# Minibinder edits against a Myxococcota glyoxalase-like protein

The target was a glyoxalase-like domain-containing protein from Myxococcota.

Target sequence: MQHSVELVMMQAREVAPTAAFYVEALGFEHLGGDADGATLQRGSLQLVIQRDPEFTPASGPRVHVPVELPTLESVWEHDRASNPDLPGPQLAAGGIFEYLTRDPAGNVVRLKAPIPTSAPPTPR

Starting binder: PDWEKIIKDFMRENDLDTPEAEAVLDKVMAEEFKEEDLEEFYNDLVEYVKEGAKSPRTFVQMMEYYLEEMKERRAAEEAAAQ

Backbone model:
Amino acid sequence: MQHSVELVMMQAREVAPTAAFYVEALGFEHLGGDADGATLQRGSLQLVIQRDPEFTPASGPRVHVPVELPTLESVWEHDRASNPDLPGPQLAAGGIFEYLTRDPAGNVVRLKAPIPTSAPPTPR
Amino acid sequence: PDWEKIIKDFMRENDLDTPEAEAVLDKVMAEEFKEEDLEEFYNDLVEYVKEGAKSPRTFVQMMEYYLEEMKERRAAEEAAAQ
């Protein structure tokens, strides 16, 4: 039984290119939608994108997406192709890489990836 | 085993032997860690490549993170042995 799904509502002036980012770059599954909205899911995270022709994105993170490190690096490398001075991934305390990017609608997306390790997980 | 050579060869084979990475390796070797600690460090680098990560920047940050973890673990072990 799936325990919980975190639901994030977001807006975009154009739904299709915004949804394509999450599907193609971040590995979300497209569950359904049309030109006015899309529902996406990855693990326990569900995104609902609603069309708003007057949408203006906020400056802070809209969503935190857990990914694998190669995915996080791929997004950063793509972003730096057109902005070489872009701050790169940062390794935070607790061994989590973080990187802030923007989806095509301008929503801020925080990517999080644990560092690889050969050691067994430490019980909490 | 010559862990410095093993690690340098690994980095070169994976195109991760940047000046920044070699500088961190120099710091690791200068600390004179036990061989089992160096083996664990090497295994962590291998896991980085197995996960498909290829960015020299994240590789260097990972090396620095593990260097600090190794130093902290050694300090804790030395304190416990007093």
């Amino acid at each position: 039984m799936q325990h919980s799904v975190e639901l994030v509502m977001m807006q975009a002036r154009e739904v299709a290119p915004t949804a394509a980012f999450y599907v193609e770059a971040l590995g979300f599954e497209h569950l359904g939608g049309d030109a006015d909205g899309a529902t996406l899911q990855r693990g326990s995270l569900q995104l609902v994108i609603q069309r708003d022709p007057e949408f203006t994105p906020a400056s802070g993170p809209r969503v935190h997406v857990p990914v694998e490190l190669p995915t996080l690096e791929s997004v950063w490398e793509h972003d730096r192709a057109s902005n070489p001075d872009l701050p790169g991934p940062q390794l935070a305390a607790g061994g989590i890489f973080e990187y802030l990017t923007r989806d095509p609608a301008g929503n801020v997306v925080r990517l999080k990836a644990p560092i690889p390790t050969s050691a067994p997980p430490t019980p909490r | 085993p010559d862990w410095e050579k093993i690690i340098k060869d690994f980095m070169r084979e994976n195109d991760l032997d940047t000046p920044e990475a070699e500088a961190v390796l120099d710091k690791v070797m200068a600390e004179e860690f036990k061989e089992e600690d160096l083996e664990e460090f090497y295994n962590d680098l291998v896991e980085y490549v197995k996960e498909g990560a290829k960015s020299p920047r994240t590789f260097v940050q990972m090396m620095e993170y593990y260097l600090e973890e190794m130093k902290e673990r050694r300090a804790a072990e030395e304190a416990a042995a007093q």

All structures were modelled rather than measured, so every effect on binding is a prediction.

## Step 1: K54N

The starting design served as the first template. Its K54, in the loop between helices 3 and 4, grazed target E73. Under K54N, the interface was predicted to weaken. The variant could not be placed reliably, and so slight an original contact did not explain why.

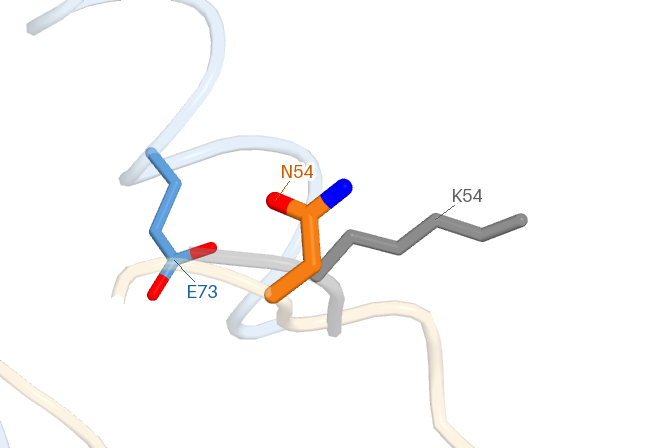
K54N beside target E73, with the old side chain gray, the new one orange and target residues blue. The close-ups each come from a single predicted structure, whose polar contacts are dashed; the text follows the consensus of the predictions, so the two can differ.

## Step 2: Y48R and E51R

In binder helix 3, Y48 lay against target L69 and P116, and E51 against P116. The complex bearing both arginines was likely looser than the template's. No dependable pose emerged. Replacing an aromatic ring with a charge beside nonpolar residues may have been costly, but the edits were not separated.

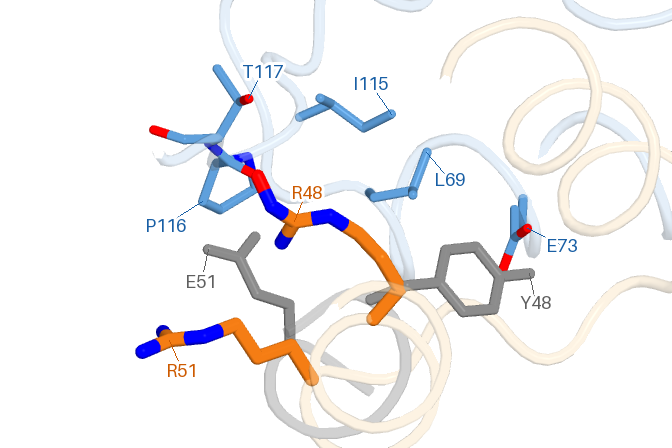
Y48R and E51R with target L69, E73, I115, P116 and T117.

## Step 3: E40N and S55N

Binder E40, in helix 3, brushed target S118, while loop residue S55 rested against target E73. Together, E40N and S55N seemed binding-neutral in the model, and the template stayed. N55 added a hydrogen bond to target E77, but binder R57 lost target G88 and its bond to the P89 backbone, perhaps cancelling the benefit.

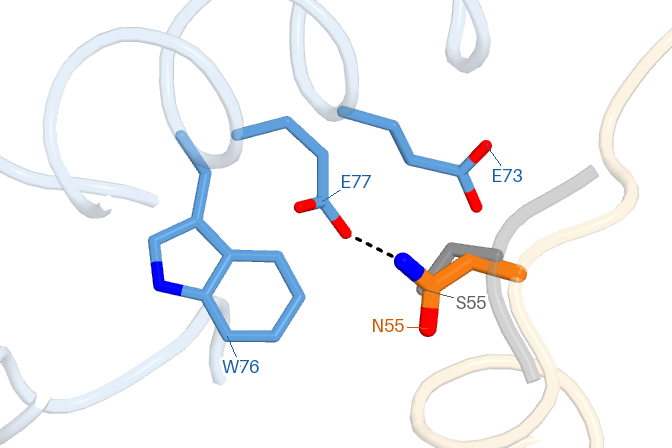
S55N with target E73, W76 and E77.

## Step 4: N43T

Binder N43, in helix 3, only skimmed target S118. The N43T variant was predicted to lose affinity. Its placement was uncertain, leaving no contacts to explain the loss, though a β-branched threonine may have suited the helix poorly.

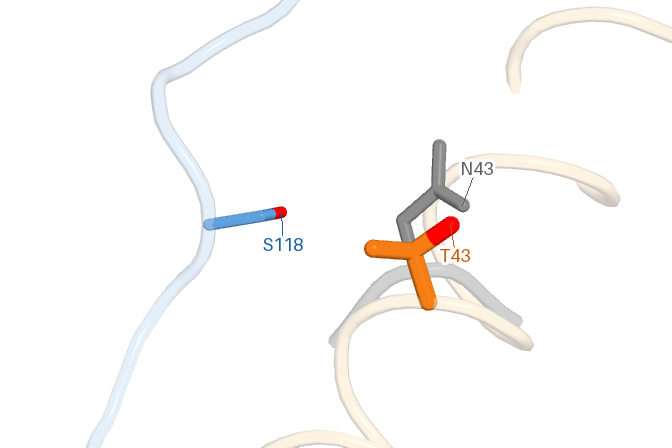
N43T near target S118.

## Step 5: D44N

Binder D44, in helix 3, hydrogen-bonded to target T117 and S118, including the S118 backbone. D44N was a large predicted gain for binding and became the template.

N44 kept the S118 bonds and released T117. Elsewhere, binder Y48 gained a hydrogen bond to target E73, and binder T58 reached target L69. A neutral amide can donate as well as accept hydrogen bonds and is cheaper to desolvate than a carboxylate, which plausibly suited this uncharged loop.

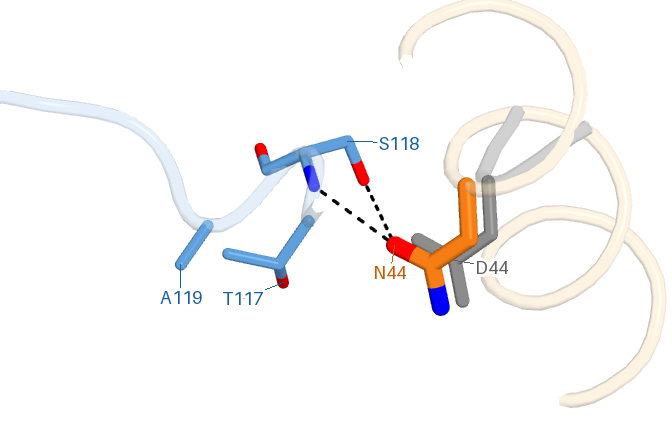
D44N with target T117, S118 and A119.

## Step 6: K54V and R57W

The backbone of binder K54 now bonded to target E73. Binder R57, in helix 4, touched target W76 and G88 and bonded to the P89 backbone. Under K54V and R57W, the modelled interface became much weaker.

W57 reproduced the arginine's contacts, but V54 lost the backbone bond and binder T58 left target L69. Valine may have distorted the loop, although neither edit was tested alone.

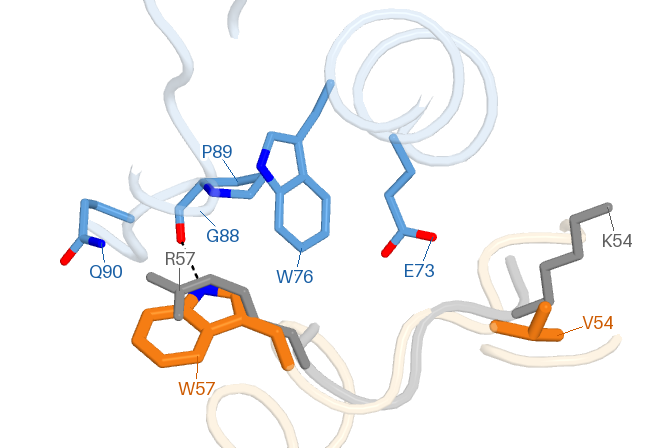
R57W and K54V with target E73, W76, G88, P89 and Q90.

## Step 7: S55N

Binder S55 sat against target E73 and bonded to it through its backbone. With S55N alone, the complex was likely far looser than the template's.

N55 reached target W76 and bonded to target E77, but the backbone bond to E73 disappeared, as did the contact between binder T58 and target L69. The larger side chain apparently unsettled the loop in this setting.

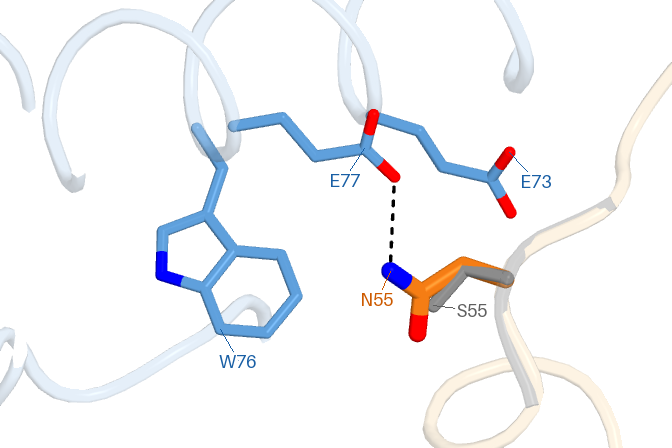
S55N among target E73, W76 and E77.

## Step 8: E51R, S55N and T58L

Binder E51 leaned on target P116, and S55 held target E73. T58, in helix 4, touched target L69, E73, P89 and F97 and hydrogen-bonded to E73. The three edits seemed to help binding in the model, and all entered the template.

R51 bonded to the target P114 backbone. N55 bonded to target E77 while retaining the backbone bond to E73, and L58 nestled against target E73, W76, P89 and F97. Leucine plausibly suited that largely nonpolar patch. Since S55N alone had been unfavorable, its companions evidently compensated for it or accommodated it. Meanwhile, binder Y48 lost its E73 bond, and binder R57 came close to the like-charged target R80.

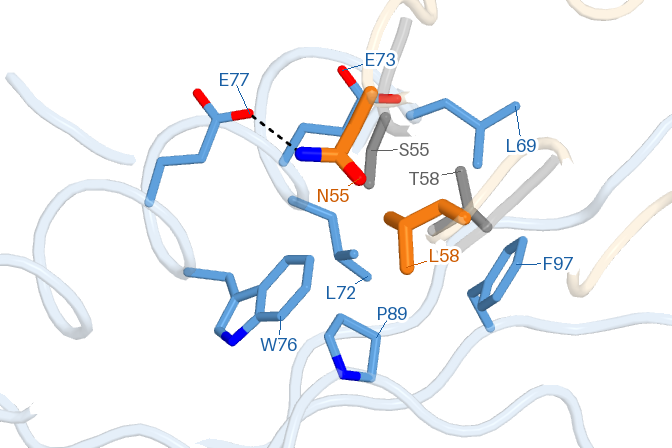
T58L and S55N with target L69, E73, W76, E77, P89 and F97.

## Step 9: M62Y

Binder M62, in helix 4, lay against target I115. The M62Y variant was expected to lose affinity. Y62 kept I115 and bonded to the target P116 backbone, but binder Y66 lost both of those contacts and binder Y48 lost I115. The bulkier ring probably displaced its neighbors.

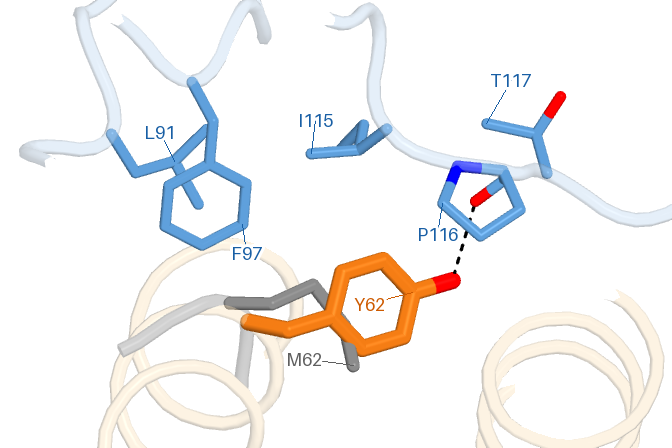
M62Y with target L91, F97, I115, P116 and T117.

## Step 10: N43V, Y48W and A53N

Binder N43 had no persistent target contact, Y48 spanned target L69, F97, I115 and P116, and loop residue A53 met L69. The combination was a large predicted loss for binding.

V43 stayed off the target, N53 still met L69, and W48 kept only L69 and P116. Binder K54 and N55 lost their hydrogen bonds to the target helix, suggesting that extra bulk at 48 or 53 had shifted the loop.

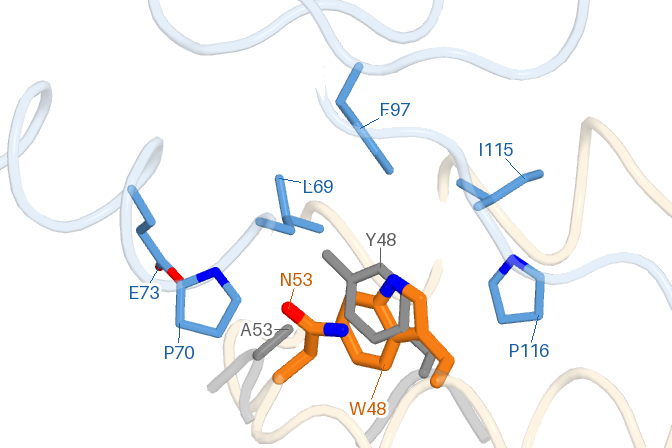
Y48W and A53N with target L69, P70, E73, F97, I115 and P116.

## Step 11: E47V, R51F and N55Y

Binder E47, in helix 3, and R51 both touched target P116, with R51 also bonding to the P114 backbone. Binder N55 bonded to target E73 and E77. Under these edits, the interface was predicted to become much weaker. No reliable complex was obtained. Phenylalanine could not supply arginine's hydrogen bond, and tyrosine may have crowded the loop, but the cause remained unresolved.

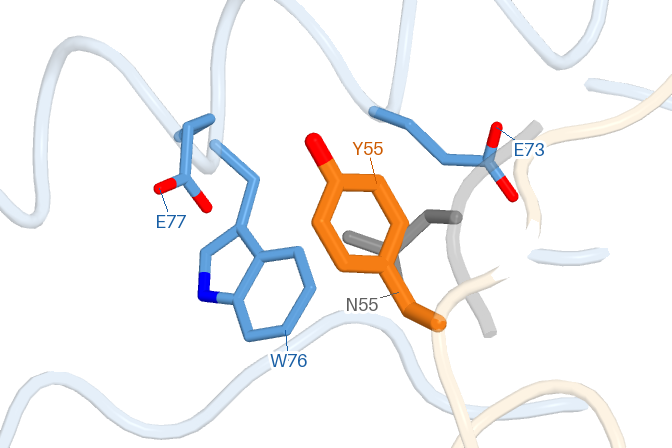
N55Y with target E73, W76 and E77.

## Step 12: E40V and R57E

Binder E40 grazed target S118 and A119, while R57 lay against target W76, near R80. The complex bearing E40V and R57E was likely tighter than the template's, and both edits were carried forward.

E57 kept W76 and formed a salt bridge with R80. V40 settled against S118, and binder N44 gained target P116. Turning repulsion into attraction was an appealing explanation, though valine's share was not isolated.

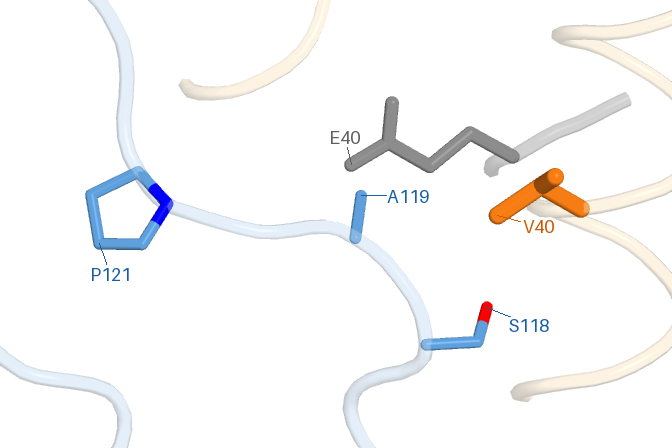
E40V with target S118, A119 and P121.

## Step 13: E47Y, K54R and Y66Q

Binder E47 touched target P116, and the K54 backbone held target E73. Y66, in helix 4, covered target I115 and bonded to the P116 backbone. This set seemed to hurt modelled binding badly.

Y47 spread over target P116, T117 and S118, and R54 kept the backbone bond, but Q66 scarcely reached the target. Binder R51 traded its P114 bond for a salt bridge with target E68. Losing the ring at 66 may have outweighed the additions.

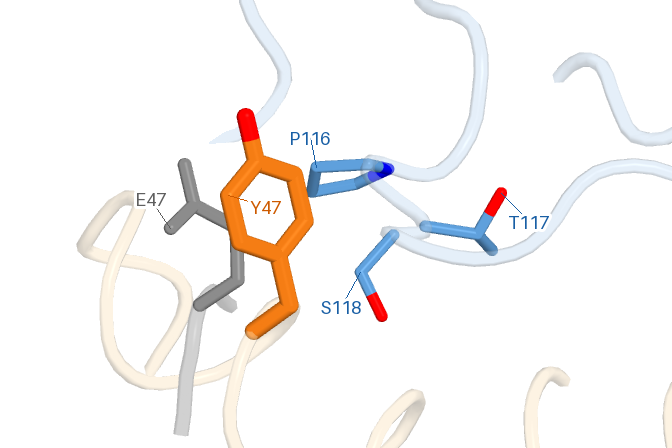
E47Y with target P116, T117 and S118.

## Step 14: K54S, Y66H and E77S

Binder K54 bonded to target E73, and Y66 engaged target I115 and P116. The binder's own E77, in helix 4, made no lasting contact. The variant was predicted to keep roughly the template's affinity and was not adopted.

S54 added a side-chain bond to E73, and S77 stayed clear of the target. H66 preserved the I115 contact and P116 backbone bond, suggesting that another hydrogen-bonding ring could stand in for tyrosine.

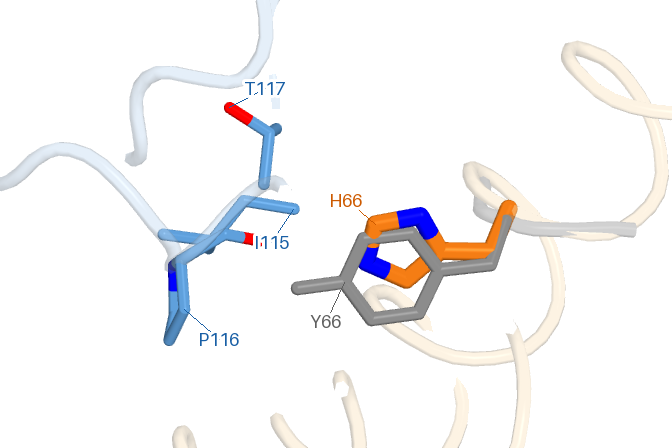
Y66H with target I115, P116 and T117.

## Step 15: E47Y and Y48N

Binder E47 touched target P116, while Y48 lay across target L69 and P116 and again bonded to E73. The pair was a large predicted loss for binding.

The binder adopted a different pose, with Y47 disengaged and N48 only brushing target M9, T39 and V48. Removing the ring at 48 probably cost an anchor, although E47Y had also appeared in another strongly unfavorable set.

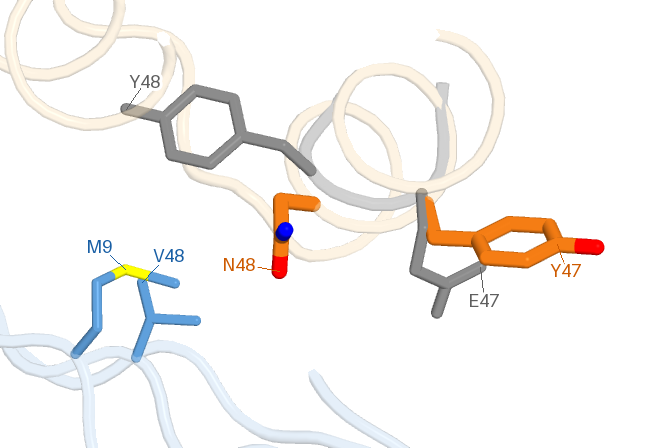
Y48N and E47Y with target M9 and V48, the old binder superimposed on the variant's pose.

## Step 16: V40T and Y66M

Binder V40 rested on target S118, and Y66 held target I115 and the P116 backbone. Under V40T and Y66M, the computed interface weakened.

T40 shifted to target P121, M66 made no sustained contact, and binder R51 lost its bond to target P114. Methionine offered neither a ring nor a side-chain donor, a plausible but unisolated cause.

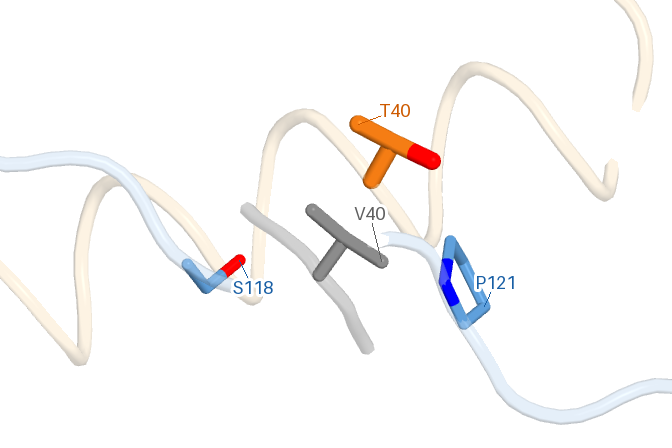
V40T with target S118 and P121.

## The final design and the target's preferences

The best design came from step 12 and carried E40V, D44N, E51R, S55N, R57E and T58L. It was predicted to bind far better than the start, with a confidently modelled interface.

Final binder: PDWEKIIKDFMRENDLDTPEAEAVLDKVMAEEFKEEDLEVFYNNLVEYVKRGAKNPELFVQMMEYYLEEMKERRAAEEAAAQ

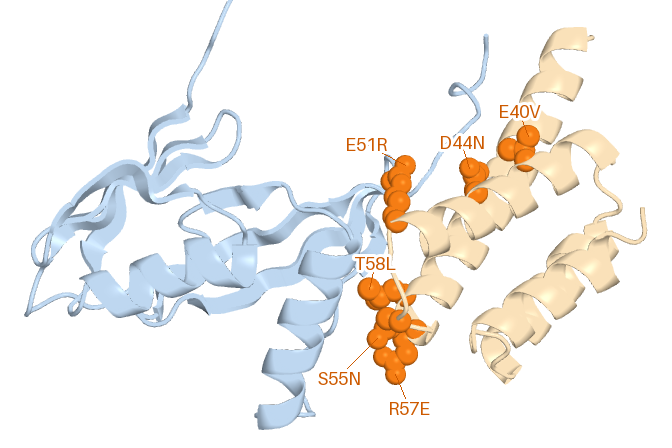
The final complex, with the target pale blue, the binder pale orange and side chains that differ from the start as orange spheres.

The predictions favored neutral asparagine at binder position 44, beside target S118, the only gain traced to a single edit. Around target L69, I115 and P116, they favored tyrosine at 48, methionine over tyrosine at 62, and a hydrogen-bonding ring at 66. Binder Q61 and Y65, never edited, held the target strands around L91 and G95.

Within combinations, the predictions favored leucine at 58 against target W76, P89 and F97, glutamate at 57 opposite target R80, arginine at 51 toward the target P114 backbone, and valine at 40. Asparagine at 55 was favorable only in company.

They disfavored designs that removed the rings at 48 or 66, crowded target I115, or broke the backbone bonds from binder 54 and 55 to target E73. New contacts often failed to pay when established ones were displaced.